Q: The target is an N-acetyltransferase from Eubacteriales: MEWNVEENRLYSQEENGELIAEATFERKENGDININHVYVNPKMRGQSLADKTMKAMVDYLREEGCKATATCTYADSWFDKNKELCKDILSKYKEM

The starting nanobody is: EVQLVESGGGLVQAGGSLRLSCVASGIISGLLGMAWYRQPPGNERDWVATIQRSGTYYADSVKGRFTVSRDNAKNTLYLQMNSLEPEDTATYYCWDQLNDIWGQGTLVTVSS

Structure prediction before any mutation:
């Protein structure tokens, strides 16, 4: 599964251009990222695509050297469940 | 294990320049996700600048005056501070956000 990164989104497509999954985000003044939405194509199977999307986001955050917050409900819950594995890229506080 | 050591602080007159260094030892991620913070006397630690793979970010109070750079061969992060003002007086810290490691700080005093 190939992931593409743009200024405000990380996504994967089929060869025909059909969107498989994406995370959208906004960049804060200090360079931290807030994940505001996760999309999975309803024609595709299940929770594994949303999980794969979050894992790709974590890889991107580490490569970029970013901290993250999430206003997206799915992403927020995912970070709570994976807190120990993600503590290097999670912002400790919502402020700043 | 990662250790950070800042240096280059000192006393300088307003309008002057200083270059701070942060030498990193141990395993680090190419000096990405590194930041400079400063703590003015009697105040909280304030964000100054961050370096990421795709760009560098600065607090409004230092934009155009301060520049972050890195030398990966020396594992050193720099903060070039120009046109210094008395309000820039603080202890300056470098931060490795991936490992949550802070240096011990270097004091910068800007006299009027």
């Amino acid at each position: 599964m190939e992931w593409n990164v743009e200024e405000n989104r990380l996504y994967s497509q089929e060869e025909n251009g059909e969107l498989i999954a994406e995370a959208t985000f906004e960049r804060k003044e200090n360079g931290d990222i807030n994940i505001n939405h996760v999309y999975v194509n309803p024609k595709m199977r299940g929770q594994s695509l949303a999980d794969k999307t979050m894992k790709a986001m974590v890889d991107y955050l580490r490569e970029e050297g970013c901290k993250a917050t999430a206003t997206c409900t799915y992403a927020d819950s995912w970070f709570d469940k994976n807190k120990e594995l993600c503590k290097d890229i999670l912002s400790k506080y919502k402020e700043m | 294990e990662v250790q950070l050591v800042e240096s280059g602080g000192g006393l300088v007159q307003a309008g002057g320049s200083l270059r701070l260094s942060c030498v990193a030892s141990g395993i680090i991620s190419g000096l990405l996700g590194m930041a400079w913070y400063r703590q003015p006397p009697g105040n909280e630690r304030d964000w100054v600048a961050t370096i990421q793979r795709s760009g560098t970010y600065y607090a409004d109070s230092v934009k155009g005056r301060f520049t972050v750079s890195r030398d990966n061969a020396k594992n050193t992060l720099y903060l070039q501070m120009n046109s210094l003002e008395p309000e820039d007086t603080a202890t300056y810290y470098c931060w490795d956000q991936l490992n949550d490691i802070w240096g011990q700080g270097t004091l910068v005093t800007v006299s009027s």

A: All structures and outcomes here are predictions from a structural model, plausible but unconfirmed by experiment.

Q: Numbering each chain sequentially, what do the binder mutations G33S and Y57F do?

A: The variant ranks far lower than the starting design, which stays the running best. In CDR1, Gly33 grazes target Gly65, while Tyr57 in CDR2 lies against target Arg27, Asn30 and Gly31. Adding a side chain at one site and removing a hydroxyl at the other leaves no reliable docking, and either could be responsible.

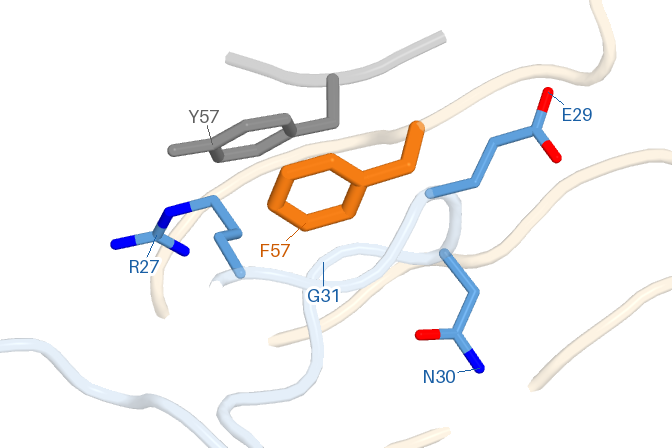
Y57F is shown by target Arg27, Asn30 and Gly31, with the old side chain gray, the new one orange and target residues blue. The close-ups each come from a single predicted structure, whose polar contacts are dashed; only those that persist from model to model count as bonds in the text.

Q: What about L32D with R53F?

A: This pair ranks lower, with no trustworthy placement on the target. Binder Leu32 brushes target Glu63, Glu64 and Gly65, and binder Arg53 rests on Glu64, their backbones hydrogen bonded. Adding an acid and removing a positive charge may both be unwelcome beside these glutamates.

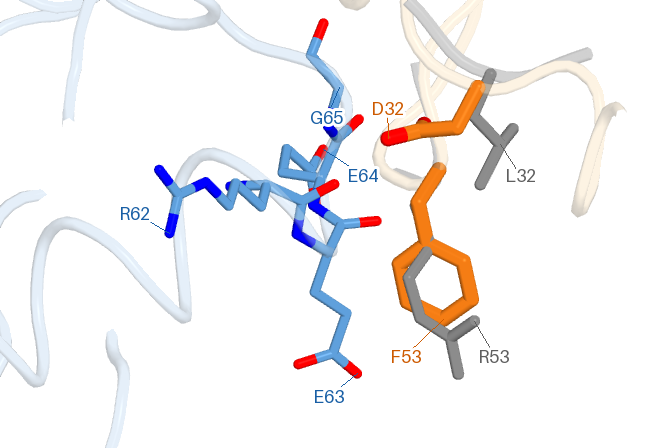
L32D and R53F are overlaid on the earlier complex near target Glu63 and Glu64.

Q: And Y57R with A59R?

A: It also ranks lower. Ala59 in CDR2 only skims target Glu29, so arginine might offer an attractive charge there, but the variant also gives up the Tyr57 ring. Its docking is uncertain, and the two effects cannot be separated.

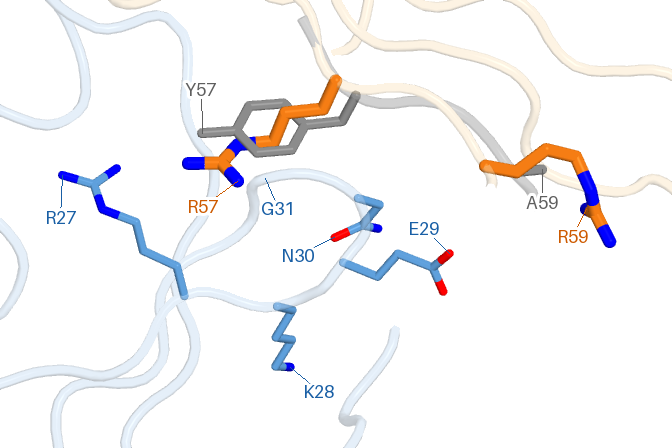
Y57R and A59R appear with target Arg27, Glu29 and Asn30.

Q: How does S54E fare?

A: Far lower, with no dependable fit. Ser54 in CDR2 hydrogen bonds to target Glu64 through both backbone and side chain. Glutamate probably hurts by replacing a small hydrogen bond donor with a charge that repels its partner.

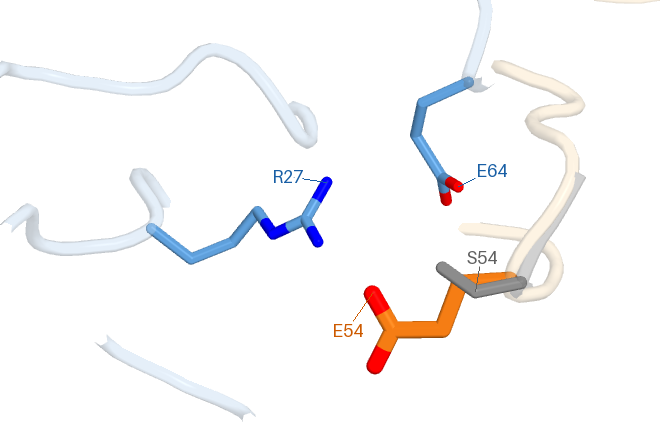
S54E is superimposed on the earlier complex beside target Arg27 and Glu64.

Q: What happens with G33N?

A: The ranking falls sharply. Binder Gly33 has only a glancing contact with target Gly65, yet asparagine leaves the complex unsettled. There may be little room for a side chain, or CDR1 may need glycine's backbone freedom.

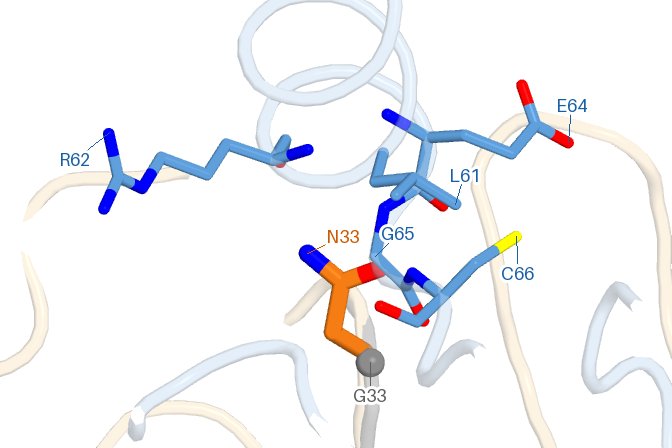
G33N is laid over the earlier complex near target Gly65 and Cys66.

Q: And R53L together with Y57L?

A: That variant ranks far lower and has no convincing arrangement. Leucine offers neither the charge of Arg53 beside target Glu64 nor the flat ring of Tyr57 over target Asn30 and Gly31. Either loss could matter.

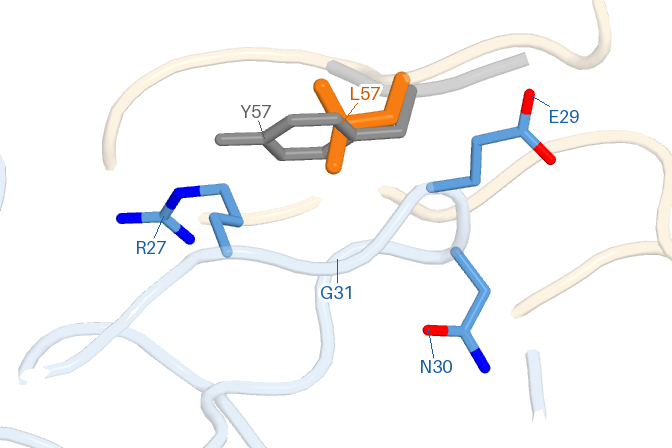
Y57L is shown with target Arg27, Asn30 and Gly31.

Q: What comes of S54I with Q97E?

A: A much lower ranking, without reliable docking. Isoleucine lacks the hydroxyl that Ser54 offers target Glu64. In CDR3, Gln97 hydrogen bonds to the backbone of target Gly65, and both lies against target Lys67 and bonds to it through its own backbone. Glutamate might suit the lysine but cannot donate to a backbone carbonyl; which mutation costs more is unknown.

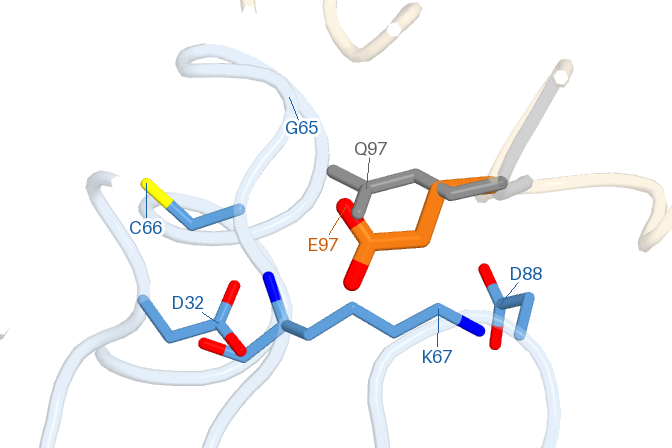
Q97E is overlaid on the earlier complex by target Gly65 and Lys67.

Q: How about Q52K and Y57T?

A: Together they rank far lower, and the binder's position becomes uncertain. Gln52 in CDR2 hydrogen bonds to target Arg27 and the Gly31 backbone, and nestles against Gly31, Glu64 and Cys66. Lysine could repel Arg27, while threonine would cover less surface than Tyr57.

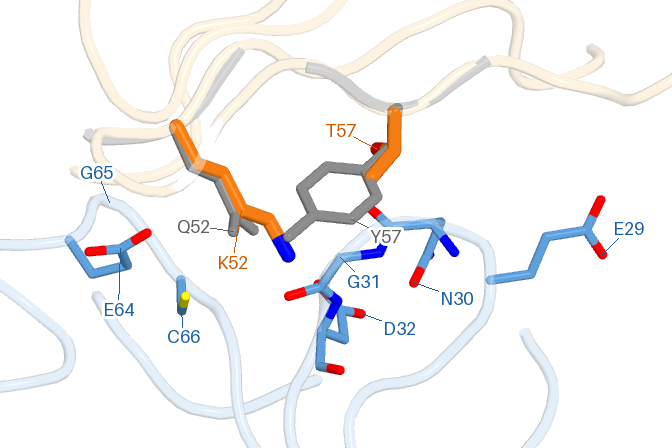
Q52K and Y57T are superimposed on the earlier complex near target Asn30, Gly31 and Glu64.

Q: What does G33Q do?

A: It ranks lower, though less severely than G33N. The light touch of binder Gly33 on target Gly65 again gives way to uncertain docking. Contacts do not explain why the longer amide costs less.

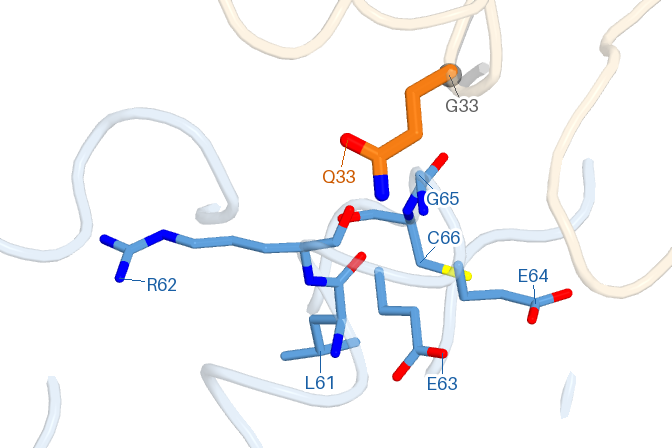
G33Q is laid over the earlier complex beside target Glu64 and Gly65.

Q: And G33K?

A: Far lower, with no credible placement. Even with target glutamates nearby, a positive charge cannot stand in for glycine. That fits a need for space or backbone freedom opposite target Gly65.

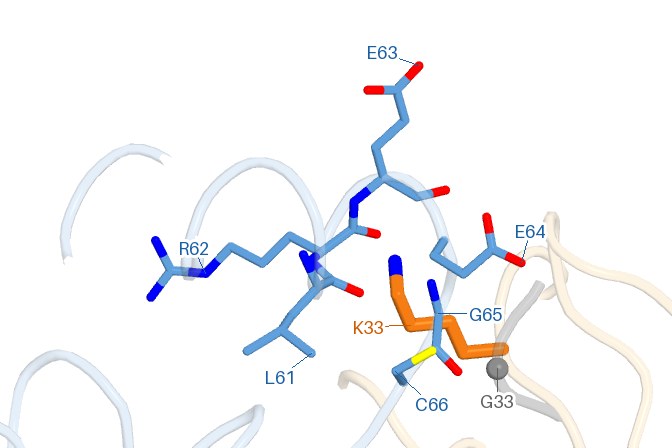
G33K is overlaid on the earlier complex near target Glu63, Glu64 and Gly65.

Q: What is the effect of A59E?

A: The ranking is about level, so the starting design remains the running best. Binder Ala59 skims target Glu29, and the new glutamate makes no lasting target contact. It may simply point into solvent, avoiding the like charge.

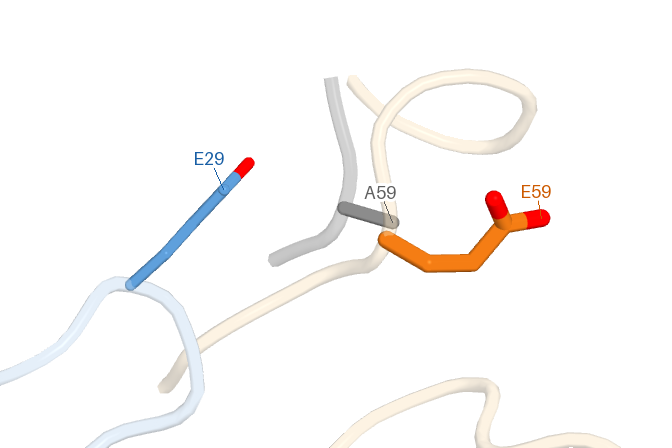
A59E is shown with target Glu29.

Q: How does R53S do?

A: It ranks far lower and loses any dependable fit. Serine could in principle keep the backbone hydrogen bond to target Glu64, so the result suggests that arginine's length or charge matters in itself.

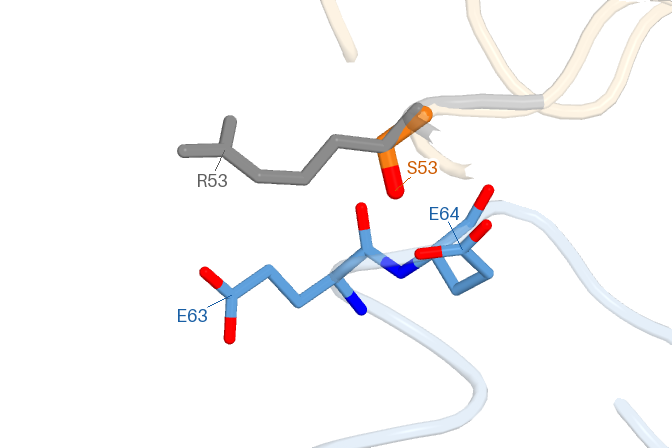
R53S is superimposed on the earlier complex by target Glu63 and Glu64.

Q: What about G55Y?

A: This variant ranks higher and becomes the running best. Gly55 in CDR2 hardly reaches target Glu64, whereas tyrosine lies against both Glu64 and Arg27. Binder Arg53 gains another hydrogen bond from its backbone to Glu64, while binder Gln52 loses its bond to Arg27 and Tyr57 stops resting on that arginine. The ring's coverage of two long side chains seems to outweigh those losses.

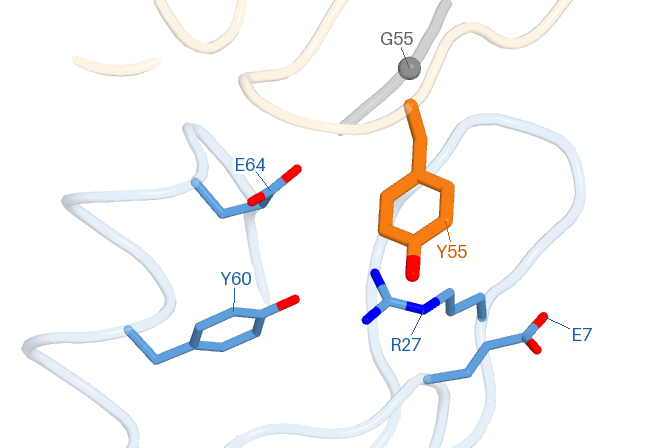
G55Y appears with target Arg27, Tyr60 and Glu64.

Q: With Tyr55 in place, what does Q97V do?

A: It ranks far higher and is carried forward. Like glutamine, valine sits against target Lys67 and bonds to it through the backbone. The gains are next door: binder Trp95 regains contact with Lys67, and binder Leu98 settles against target Arg62 and Gly65. A compact, branched side chain may help CDR3 seat more closely.

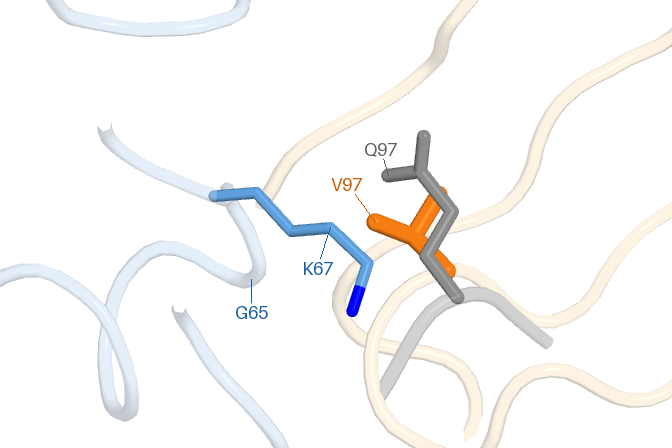
Q97V is shown beside target Gly65 and Lys67.

Q: And S54H on that design?

A: It ties, roughly, with the running best and is not kept. Histidine preserves the backbone and side-chain hydrogen bonds of Ser54 to target Glu64, and its ring adds contact there. Its ability to donate a hydrogen bond, which glutamate and isoleucine side chains lack, may be why it is tolerated.

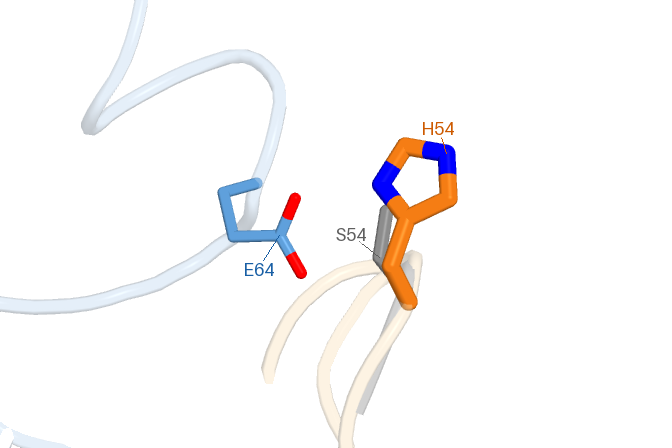
S54H is shown with target Glu64.

Q: What happens with N99R?

A: The ranking hardly moves, and the running best stands. Neither asparagine nor arginine at this CDR3 position holds a contact with the target, so the added charge apparently finds no partner.

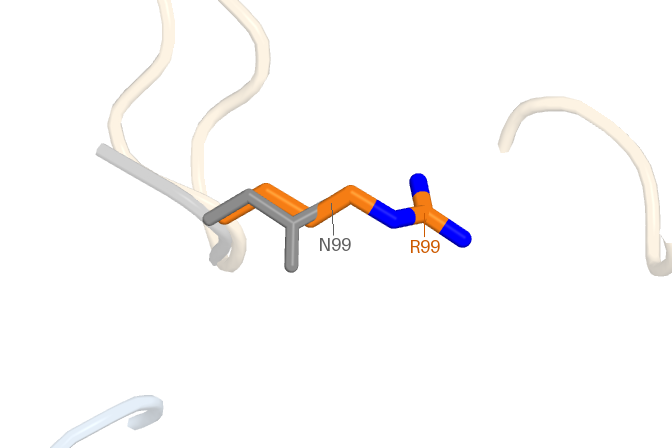
N99R is shown with no target residue near enough to draw.

Q: What about G33S with R53Y?

A: The pair ranks far lower, with no reliable docking. In the running best, binder Arg53 forms a salt bridge with target Glu64 and a hydrogen bond to the Glu63 backbone, besides its own backbone bonds. Tyrosine cannot supply that charge, and serine may crowd target Gly65. Other replacements at each position rank lower alone, so both mutations are suspect.

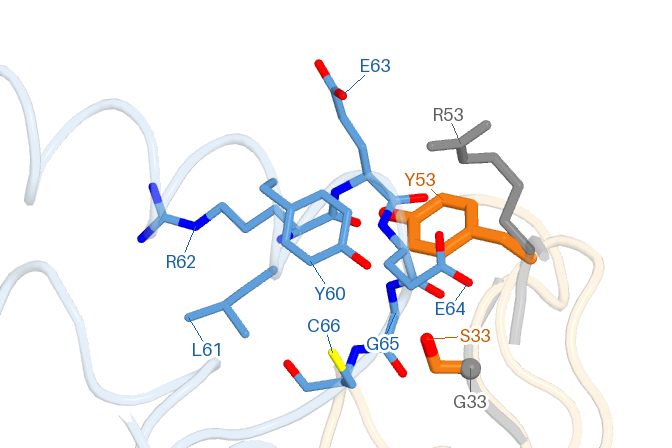
G33S and R53Y are laid over the earlier complex near target Glu63, Glu64 and Gly65.

Q: How does L98G fare?

A: Much lower than the running best, and the complex is no longer well defined. Binder Leu98 fits against target Arg62, Gly65, Cys66 and Ile89. Glycine removes that hydrophobic side chain, probably leaving a gap and loosening CDR3.

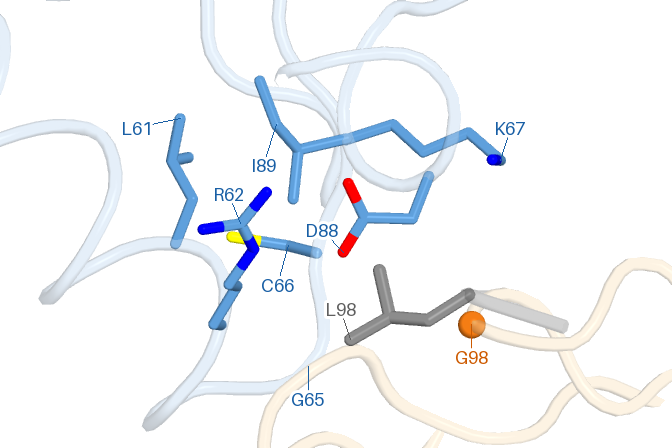
L98G is overlaid on the earlier complex by target Arg62, Gly65, Cys66 and Ile89.

Q: And L32I with S54H?

A: This variant ranks higher, and both mutations are kept. Binder Leu32 only brushes target Arg62 through Gly65, whereas isoleucine rests against Glu64. His54 keeps the hydrogen bonds to Glu64 and adds ring contact, while binder Leu98 loses touch with target Cys66. Since S54H alone makes little difference, the gain probably comes from isoleucine's fit, though it may depend on the pairing.

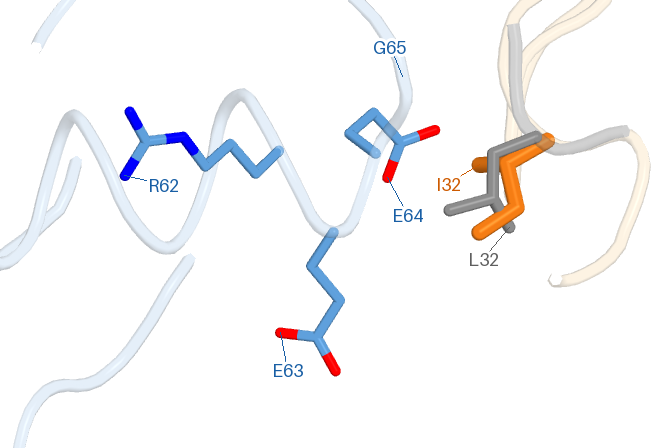
L32I is shown with target Arg62, Glu63, Glu64 and Gly65.

Q: Which design is best overall?

A: The one carrying L32I, S54H, G55Y and Q97V, which ranks far higher than the start and has a confidently predicted interface: EVQLVESGGGLVQAGGSLRLSCVASGIISGLIGMAWYRQPPGNERDWVATIQRHYTYYADSVKGRFTVSRDNAKNTLYLQMNSLEPEDTATYYCWDVLNDIWGQGTLVTVSS

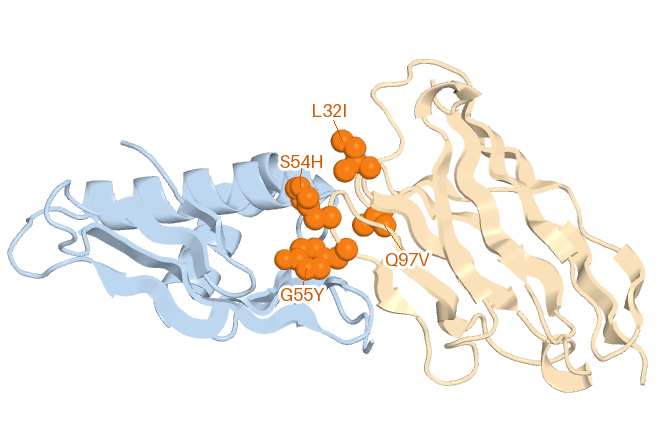
The whole final complex is shown with the target pale blue, the binder pale orange and the side chains that differ from the start as orange spheres.

Q: What does this target want from a binder?

A: The predictions favor surrounding target Glu64, at the end of a helix. That means arginine at binder position 53, a hydrogen bond donor such as serine or histidine at 54, tyrosine at 55 reaching across to target Arg27, and probably isoleucine at 32.

In CDR3 they favor hydrophobic side chains: compact Val97, alongside Trp95, against target Lys67, and Leu98 against target Arg62, Gly65 and Ile89. The target's Glu29 to Gly31 turn meets binder Trp47, Thr50, Gln52 and Tyr57. Keeping Gln52 and Tyr57 looks prudent, although neither is mutated alone.

The predictions argue against replacing binder Gly33, putting an acid at 54, or stripping down Arg53 or Leu98. Added charge at the edges, as with Glu59 or Arg99, brings no clear predicted benefit.